The target is an anti-sigma factor antagonist from Chloroflexota.

Target sequence: MAAANIVVNVRQISTKVGIIDIQGEVSASAEKALMDAYAQIGIASTRVIILNFTQMGYMNSSGIGLLVTLLIRVNRQKQHLQAYGLSEHYQQIFKLTRLSDVIHLYATEQDALQVAHTL

Starting minibinder sequence: SENLKEIAERLQEKIKKALRKALSFADEEDDDDDDDDEEDEEFEKAEKDLRKAIKEDVDFLEELLEKKKQ

Modelled complex:
Amino acid sequence: MAAANIVVNVRQISTKVGIIDIQGEVSASAEKALMDAYAQIGIASTRVIILNFTQMGYMNSSGIGLLVTLLIRVNRQKQHLQAYGLSEHYQQIFKLTRLSDVIHLYATEQDALQVAHTL
Amino acid sequence: SENLKEIAERLQEKIKKALRKALSFADEEDDDDDDDDEEDEEFEKAEKDLRKAIKEDVDFLEELLEKKKQ
């Protein structure tokens, strides 16, 4: 198995909302950790998945591609994908690529959760 | 600024097209009844194409942003 510089933790907030905490590096090598975390969130009842990037060290273009794979999986299950904790640099990349139109960005966990409870 | 807007609009179109294709993998006229694998292959291709497009555009944007800092 490839060694990845990522630590991923799953928090099931409610039956409908889960958070994936991301620490370290998001690159192509993070694929197993991220997809295992997604599988761990209770898919049948889960409506919103929130990515927590507050402890992420950096992310390269391959890592952003991996997030697109995750987005596609989430959309197939009629779920919503949110994120918070991105640095200003990555927020600009998400805006310029329009990924922020499909992975909605929030400033804090509280902001993301407030929206998630309306979905 | 102007070039970045054009890149963003092009990428948005690619994302929408690839997502639509990945989520709408059934084509009833071309559906091969023996072969659910064809639907999975189209989905995987759409996913792969979108990942490649995003990676290329992100790489380009990172270069532009770094050059602008200079």

All structures and binding outcomes here are computed predictions, not experimental measurements.

The first mutant of the binder is Gln12→Ala + Arg51→Met + Leu65→His. In helix 1, Gln12 touches target Arg98; in helix 2, Arg51 hydrogen-bonds to target Thr69 and the Gly65 backbone, and Leu65 lies against target Gln92 and Ile93. Predicted affinity decreases, so the starting design remains the parent sequence. No reliable pose emerges. Methionine cannot reproduce arginine's hydrogen bonds, but any of the changes could be responsible.

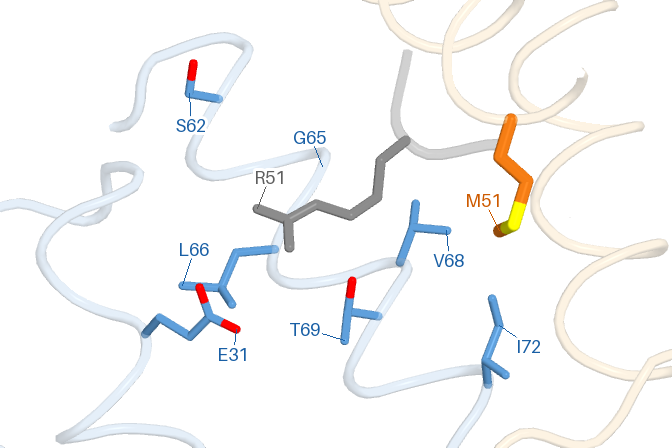
Arg51→Met laid onto the parent pose near target Gly65 and Thr69, with the old side chain gray, the new one orange and target residues blue. The close-ups each come from a single predicted structure, whose polar contacts are dashed; the text counts only contacts that most of the models share.

Leu50→Tyr replaces a helix 2 side chain resting on target Val68. The modelled interaction gets weaker, and the change is dropped. The binder's placement becomes uncertain, perhaps because a rigid, polar-tipped ring fits this nonpolar spot less well than leucine.

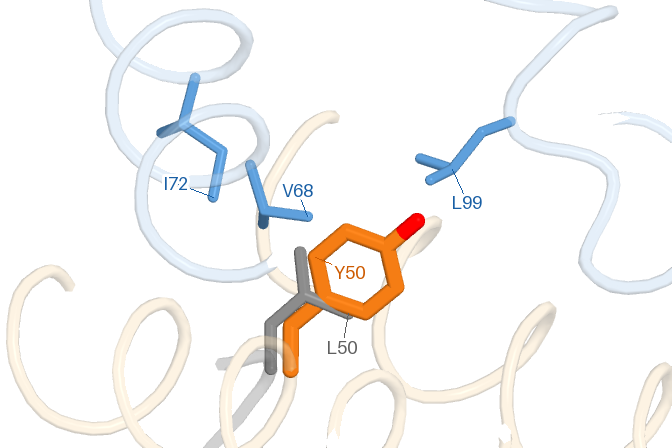
Leu50→Tyr with target Val68, Ile72 and Leu99.

Ala53→Leu + Ile54→Val + Lys55→Met alters consecutive helix 2 residues. Ala53 has no stable contact, Ile54 touches target Val68 and Leu99, and Lys55 meets target Ser61 and Ser62. Predicted affinity rises, and this becomes the parent sequence. Leu53 also lacks a stable contact, Val54 keeps only Val68, and Met55 additionally reaches target Gly65. Elsewhere, binder Asp27 gains a salt bridge to target Lys78, while binder Glu47 loses its packing against target Thr69. Methionine may suit this uncharged patch better than lysine, although its contribution is not isolated.

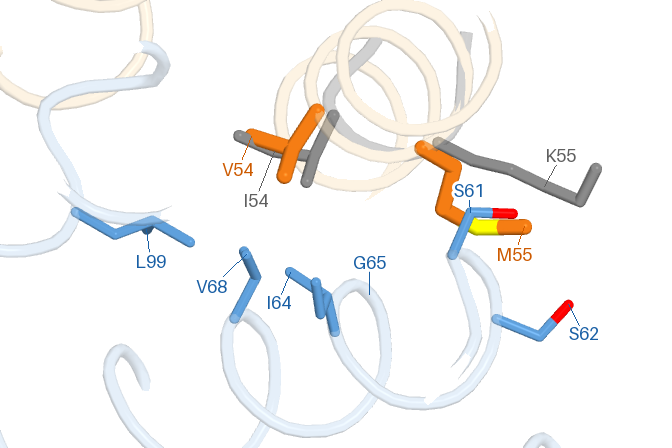
Lys55→Met and Ile54→Val with target Ser61, Ser62, Gly65 and Val68.

Next is Leu19→Pro + Glu47→Lys + Arg51→Ala. Leu19, in helix 1, touches target Val102. Glu47, in helix 2, forms a salt bridge with target Arg73 and, like Arg51, hydrogen-bonds to target Thr69. Predicted affinity falls sharply, and the parent sequence stays. The model finds no dependable arrangement. Proline probably disrupts the helix, lysine would repel Arg73, and alanine has no hydrogen-bonding side chain.

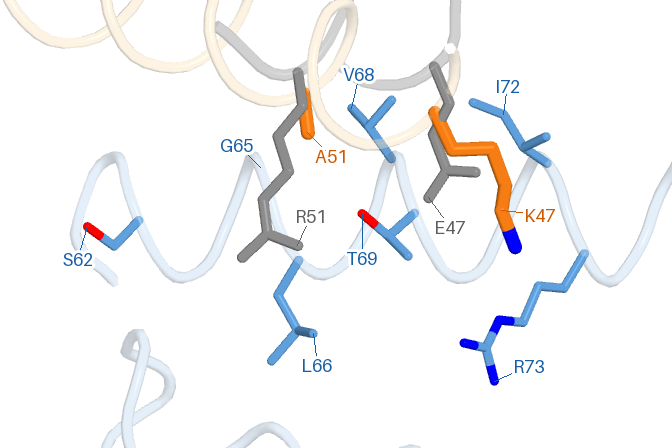
Arg51→Ala and Glu47→Lys with target Gly65, Thr69 and Arg73.

Glu28→Gly + Val54→Tyr + Leu61→Tyr + Glu62→Tyr combines a loop position lacking stable contacts with helix 2 positions. Val54 touches target Val68, Leu61 touches target Leu96, and Glu62 hydrogen-bonds to target His89. The mutant comes out far behind in the prediction and is discarded. Its pose is unresolved; the added rings may together crowd the helix off the target.

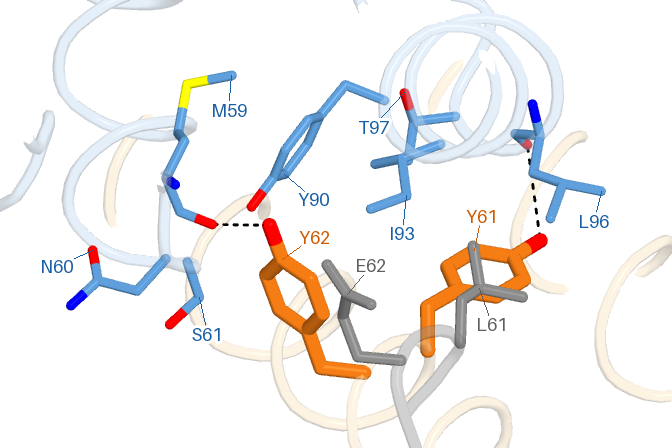
Glu62→Tyr and Leu61→Tyr with target Tyr90, Ile93 and Leu96.

Val58→Ala shortens a helix 2 side chain nestled among target Ser61, Ile64 and Ile93. Predicted binding is greatly reduced, so valine stays. Removing just two methyl groups leaves no trustworthy pose, suggesting that valine fills a hydrophobic hollow on which the interface depends.

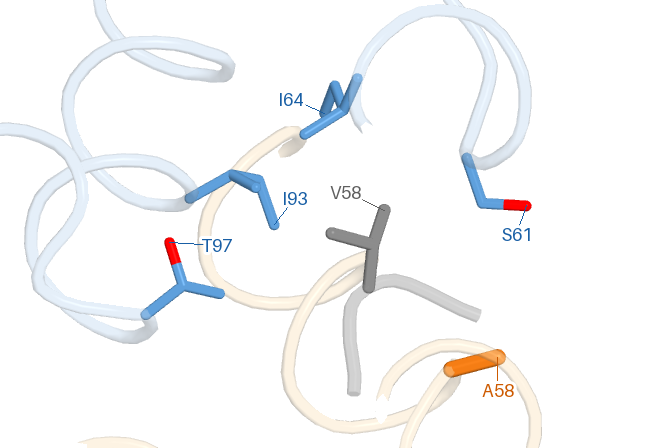
Val58→Ala laid onto the parent pose, with target Ser61, Ile64 and Ile93.

Gln12→Trp replaces a residue that now hydrogen-bonds to the backbone of target Lys95 and Leu96 and touches Leu96 and Arg98. Predicted binding is essentially unchanged, and the parent sequence is retained. Trp12 contacts only Arg98. Binder Glu47 and Arg51 lose their hydrogen bonds to the target, while Glu47 regains packing on target Thr69 and Arg51 pairs with target Glu31. These exchanges may balance, and the lost hydrogen bonds appear dispensable here.

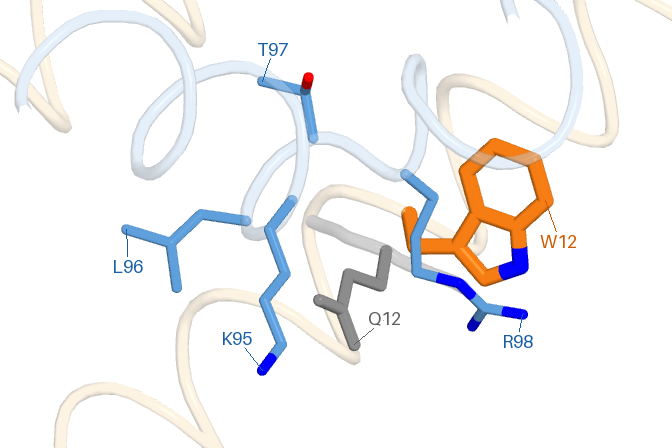
Gln12→Trp with target Lys95, Leu96 and Arg98.

In Ala22→Val + Leu65→Phe, the original helix 1 alanine only grazes target Ile72, and the leucine lies against target Gln92 and Ile93. Predicted affinity increases, and both changes are carried forward. Val22 now sits against Ile72, and Phe65 adds target His89 to the leucine's contacts. Both plausibly bury more nonpolar surface, but their effects cannot be separated.

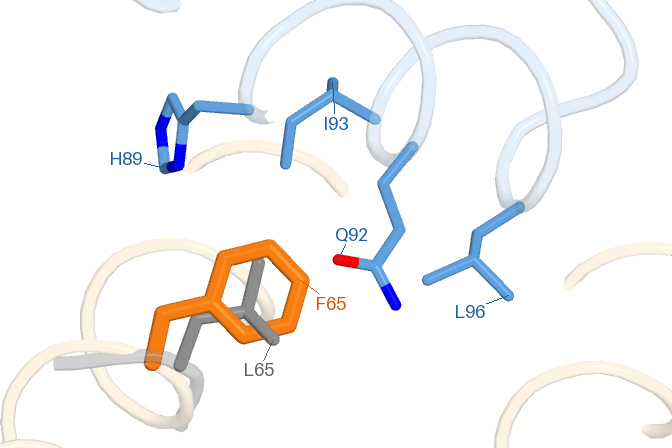
Leu65→Phe with target His89, Gln92 and Ile93.

Gln12→Leu + Leu61→Ala alters the residues on either side of target Leu96, with Gln12 also touching target Arg98 and Leu61 target Ile93. The modelled interaction gets much weaker, and neither change is kept. No convincing complex forms. Since position 12 tolerates tryptophan, lost hydrophobic packing at 61 is a likely, though unproven, cause.

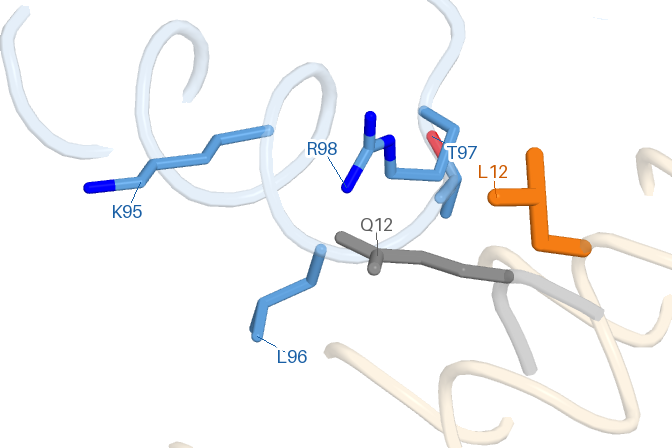
Gln12→Leu with target Leu96, Thr97 and Arg98.

Phe43→Glu + Leu61→Phe changes opposite ends of the helix 2 contact face. Phe43 covers target Ile72 and Arg76, and Leu61 covers target Ile93 and Leu96. Predicted affinity decreases steeply, leaving the parent sequence in place. The docking is uncertain. Glutamate puts a charge beside nonpolar Ile72, and phenylalanine may be too bulky at 61.

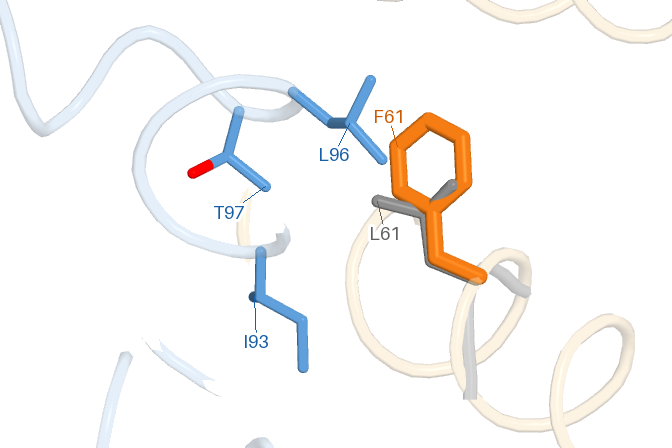
Leu61→Phe with target Ile93, Leu96 and Thr97.

Ala26→Glu + Leu50→Arg + Arg51→Phe follows. Ala26, in helix 1, touches target Asn75, Leu50 rests on target Val68, and Arg51 hydrogen-bonds to target Gly65 and Thr69. Predicted binding is strongly reduced, and the mutant is set aside. It has no well-defined pose. A charge against Val68 is probably costly, consistent with position 50 preferring leucine, but the other changes may contribute.

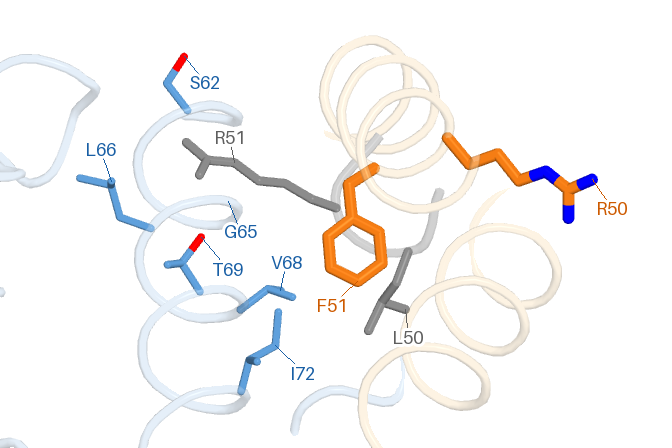
Arg51→Phe and Leu50→Arg with target Gly65, Val68 and Thr69.

In Leu4→Ala + Ala8→Ser + Glu29→Tyr + Met55→Phe, the first two positions, in helix 1, have no stable contacts. Glu29, in the loop, brushes target Arg76, and Met55 spans target Ser61, Ser62 and Gly65. Predicted affinity falls markedly, and the changes are dropped. The binder cannot be placed reliably. A stiff ring may follow this surface less well than methionine, or the helix 1 changes may loosen the fold.

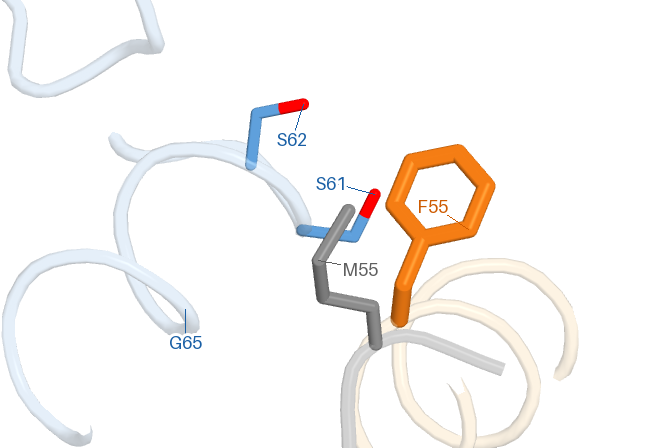
Met55→Phe with target Ser61, Ser62 and Gly65.

Lys16→Leu replaces a helix 1 residue whose positive charge lies near target Arg98. Predicted binding is improved, giving a new parent sequence. Leu16 settles against Arg98, probably relieving repulsion while covering the nonpolar stem of the arginine.

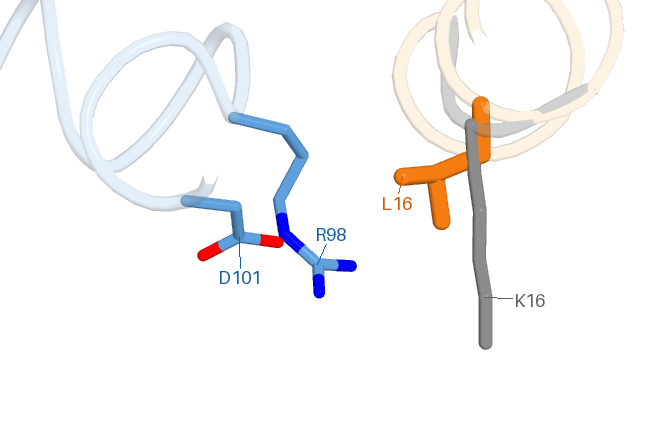
Lys16→Leu with target Arg98 and Asp101.

Gln12→Ile + Leu23→Tyr + Leu61→Phe affects both helices. Gln12 hydrogen-bonds to the backbone of target Leu96, Leu23 touches target Asn75, and Leu61 meets target Ile93 and Leu96. This mutant comes out well behind in the prediction and is not kept. Its orientation is unsettled. Every mutant replacing Leu61 fares poorly, hinting at a close fit for leucine, though none changes it alone.

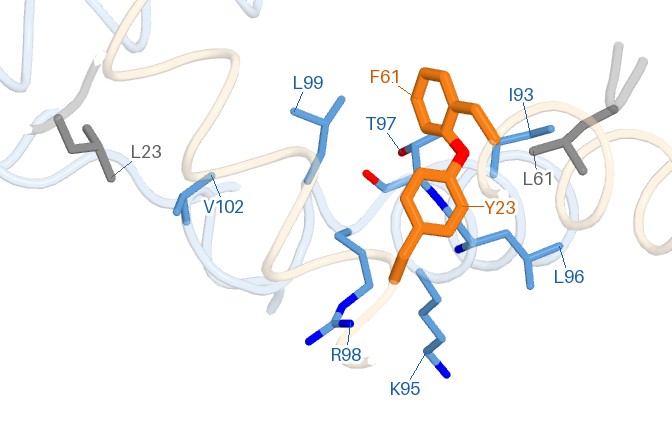
Leu23→Tyr and Leu61→Phe laid onto the parent pose, with target Ile93, Leu96 and Val102.

In Leu19→Arg + Leu23→Phe + Ala26→Leu + Asp40→Glu, Leu19 starts against target Val102 and Leu23 against target Asn75. Ala26 now only skims target Asn75 and Lys78, and Asp40, in helix 2, has no stable contact. The modelled interaction gets stronger, and all the changes enter the parent sequence. Arg19 keeps Val102, forms a salt bridge with target Asp101 and hydrogen-bonds to the backbone of target Arg98. Phe23 keeps Asn75, Leu26 lies against Asn75 and target Arg76, and Glu40 still lacks a stable contact. Charge pairing and fuller packing could both contribute.

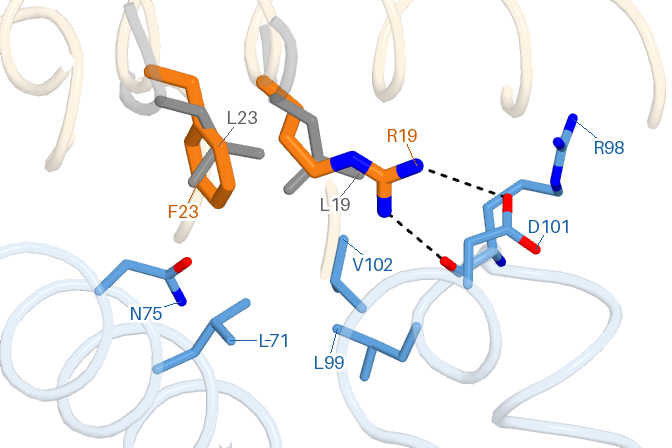
Leu19→Arg and Leu23→Phe with target Asn75, Arg98, Asp101 and Val102.

Leu16→Phe + Leu26→Val + Phe65→Tyr alters residues touching target Arg98, target Asn75 and Arg76, and target His89, Gln92 and Ile93, respectively. Predicted affinity decreases substantially, and the parent sequence stands. Phe16 loses steady contact, Val26 keeps its partners, and Tyr65 loses Gln92. Poorer packing at 16 and 65 may matter, but the contacts do not fully explain so large a fall.

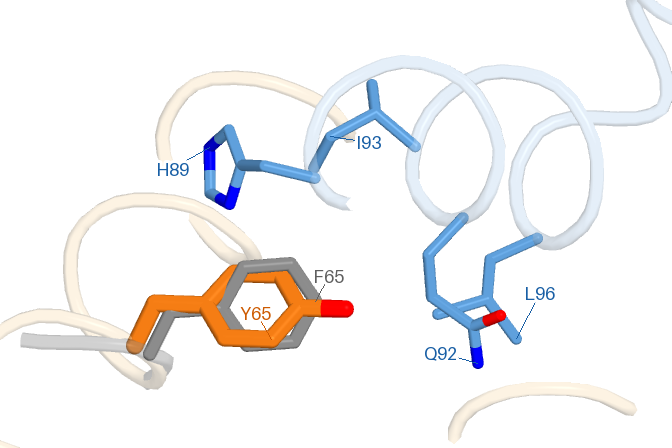
Phe65→Tyr with target His89, Gln92 and Ile93.

The best design overall is the parent sequence completed by Leu19→Arg + Leu23→Phe + Ala26→Leu + Asp40→Glu. It comes out far ahead of the starting design in the prediction, with a confidently modelled interface.

Final sequence: SENLKEIAERLQEKILKARRKVFSFLDEEDDDDDDDDEEEEEFEKAEKDLRKLVMEDVDFLEELFEKKKQ

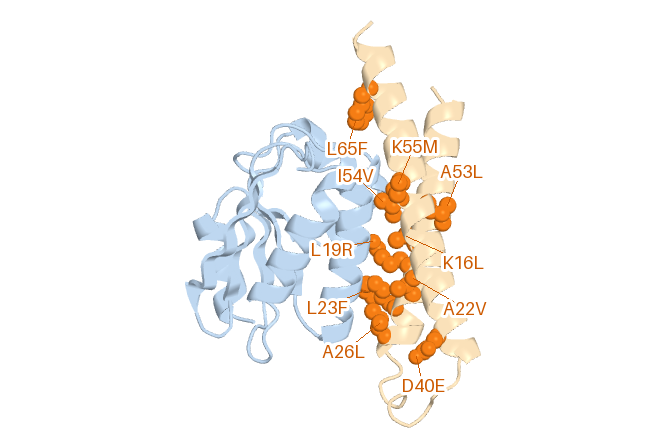
The final complex, with the target pale blue, the binder pale orange and side chains that differ from the start as orange spheres.

The predictions favor closely fitted aliphatic side chains along the binder's helix 2: Val58 against target Ile64 and Ile93, Leu50 against target Val68 and, less directly shown, Leu61 against target Leu96. In helix 1, they favor Leu16 over lysine beside target Arg98. Supported only in combination are Val22 near target Ile72, Phe23 and Leu26 near target Asn75, flexible Met55 over target Ser61 and Gly65, Phe65 beside target His89, and Arg19 paired with target Asp101. The best design also retains Phe43 on target Ile72, and hydrogen bonds from Arg51, Asp59 and Glu62 to target Thr69, Ser61 and His89, respectively.

The predictions argue most directly against shrinking Val58, placing tyrosine at 50 or putting lysine at 16. Combined mutants also caution against aromatic rings at 54, 55 and 61, charges on the nonpolar contacts at 43 and 50, and proline within helix 1.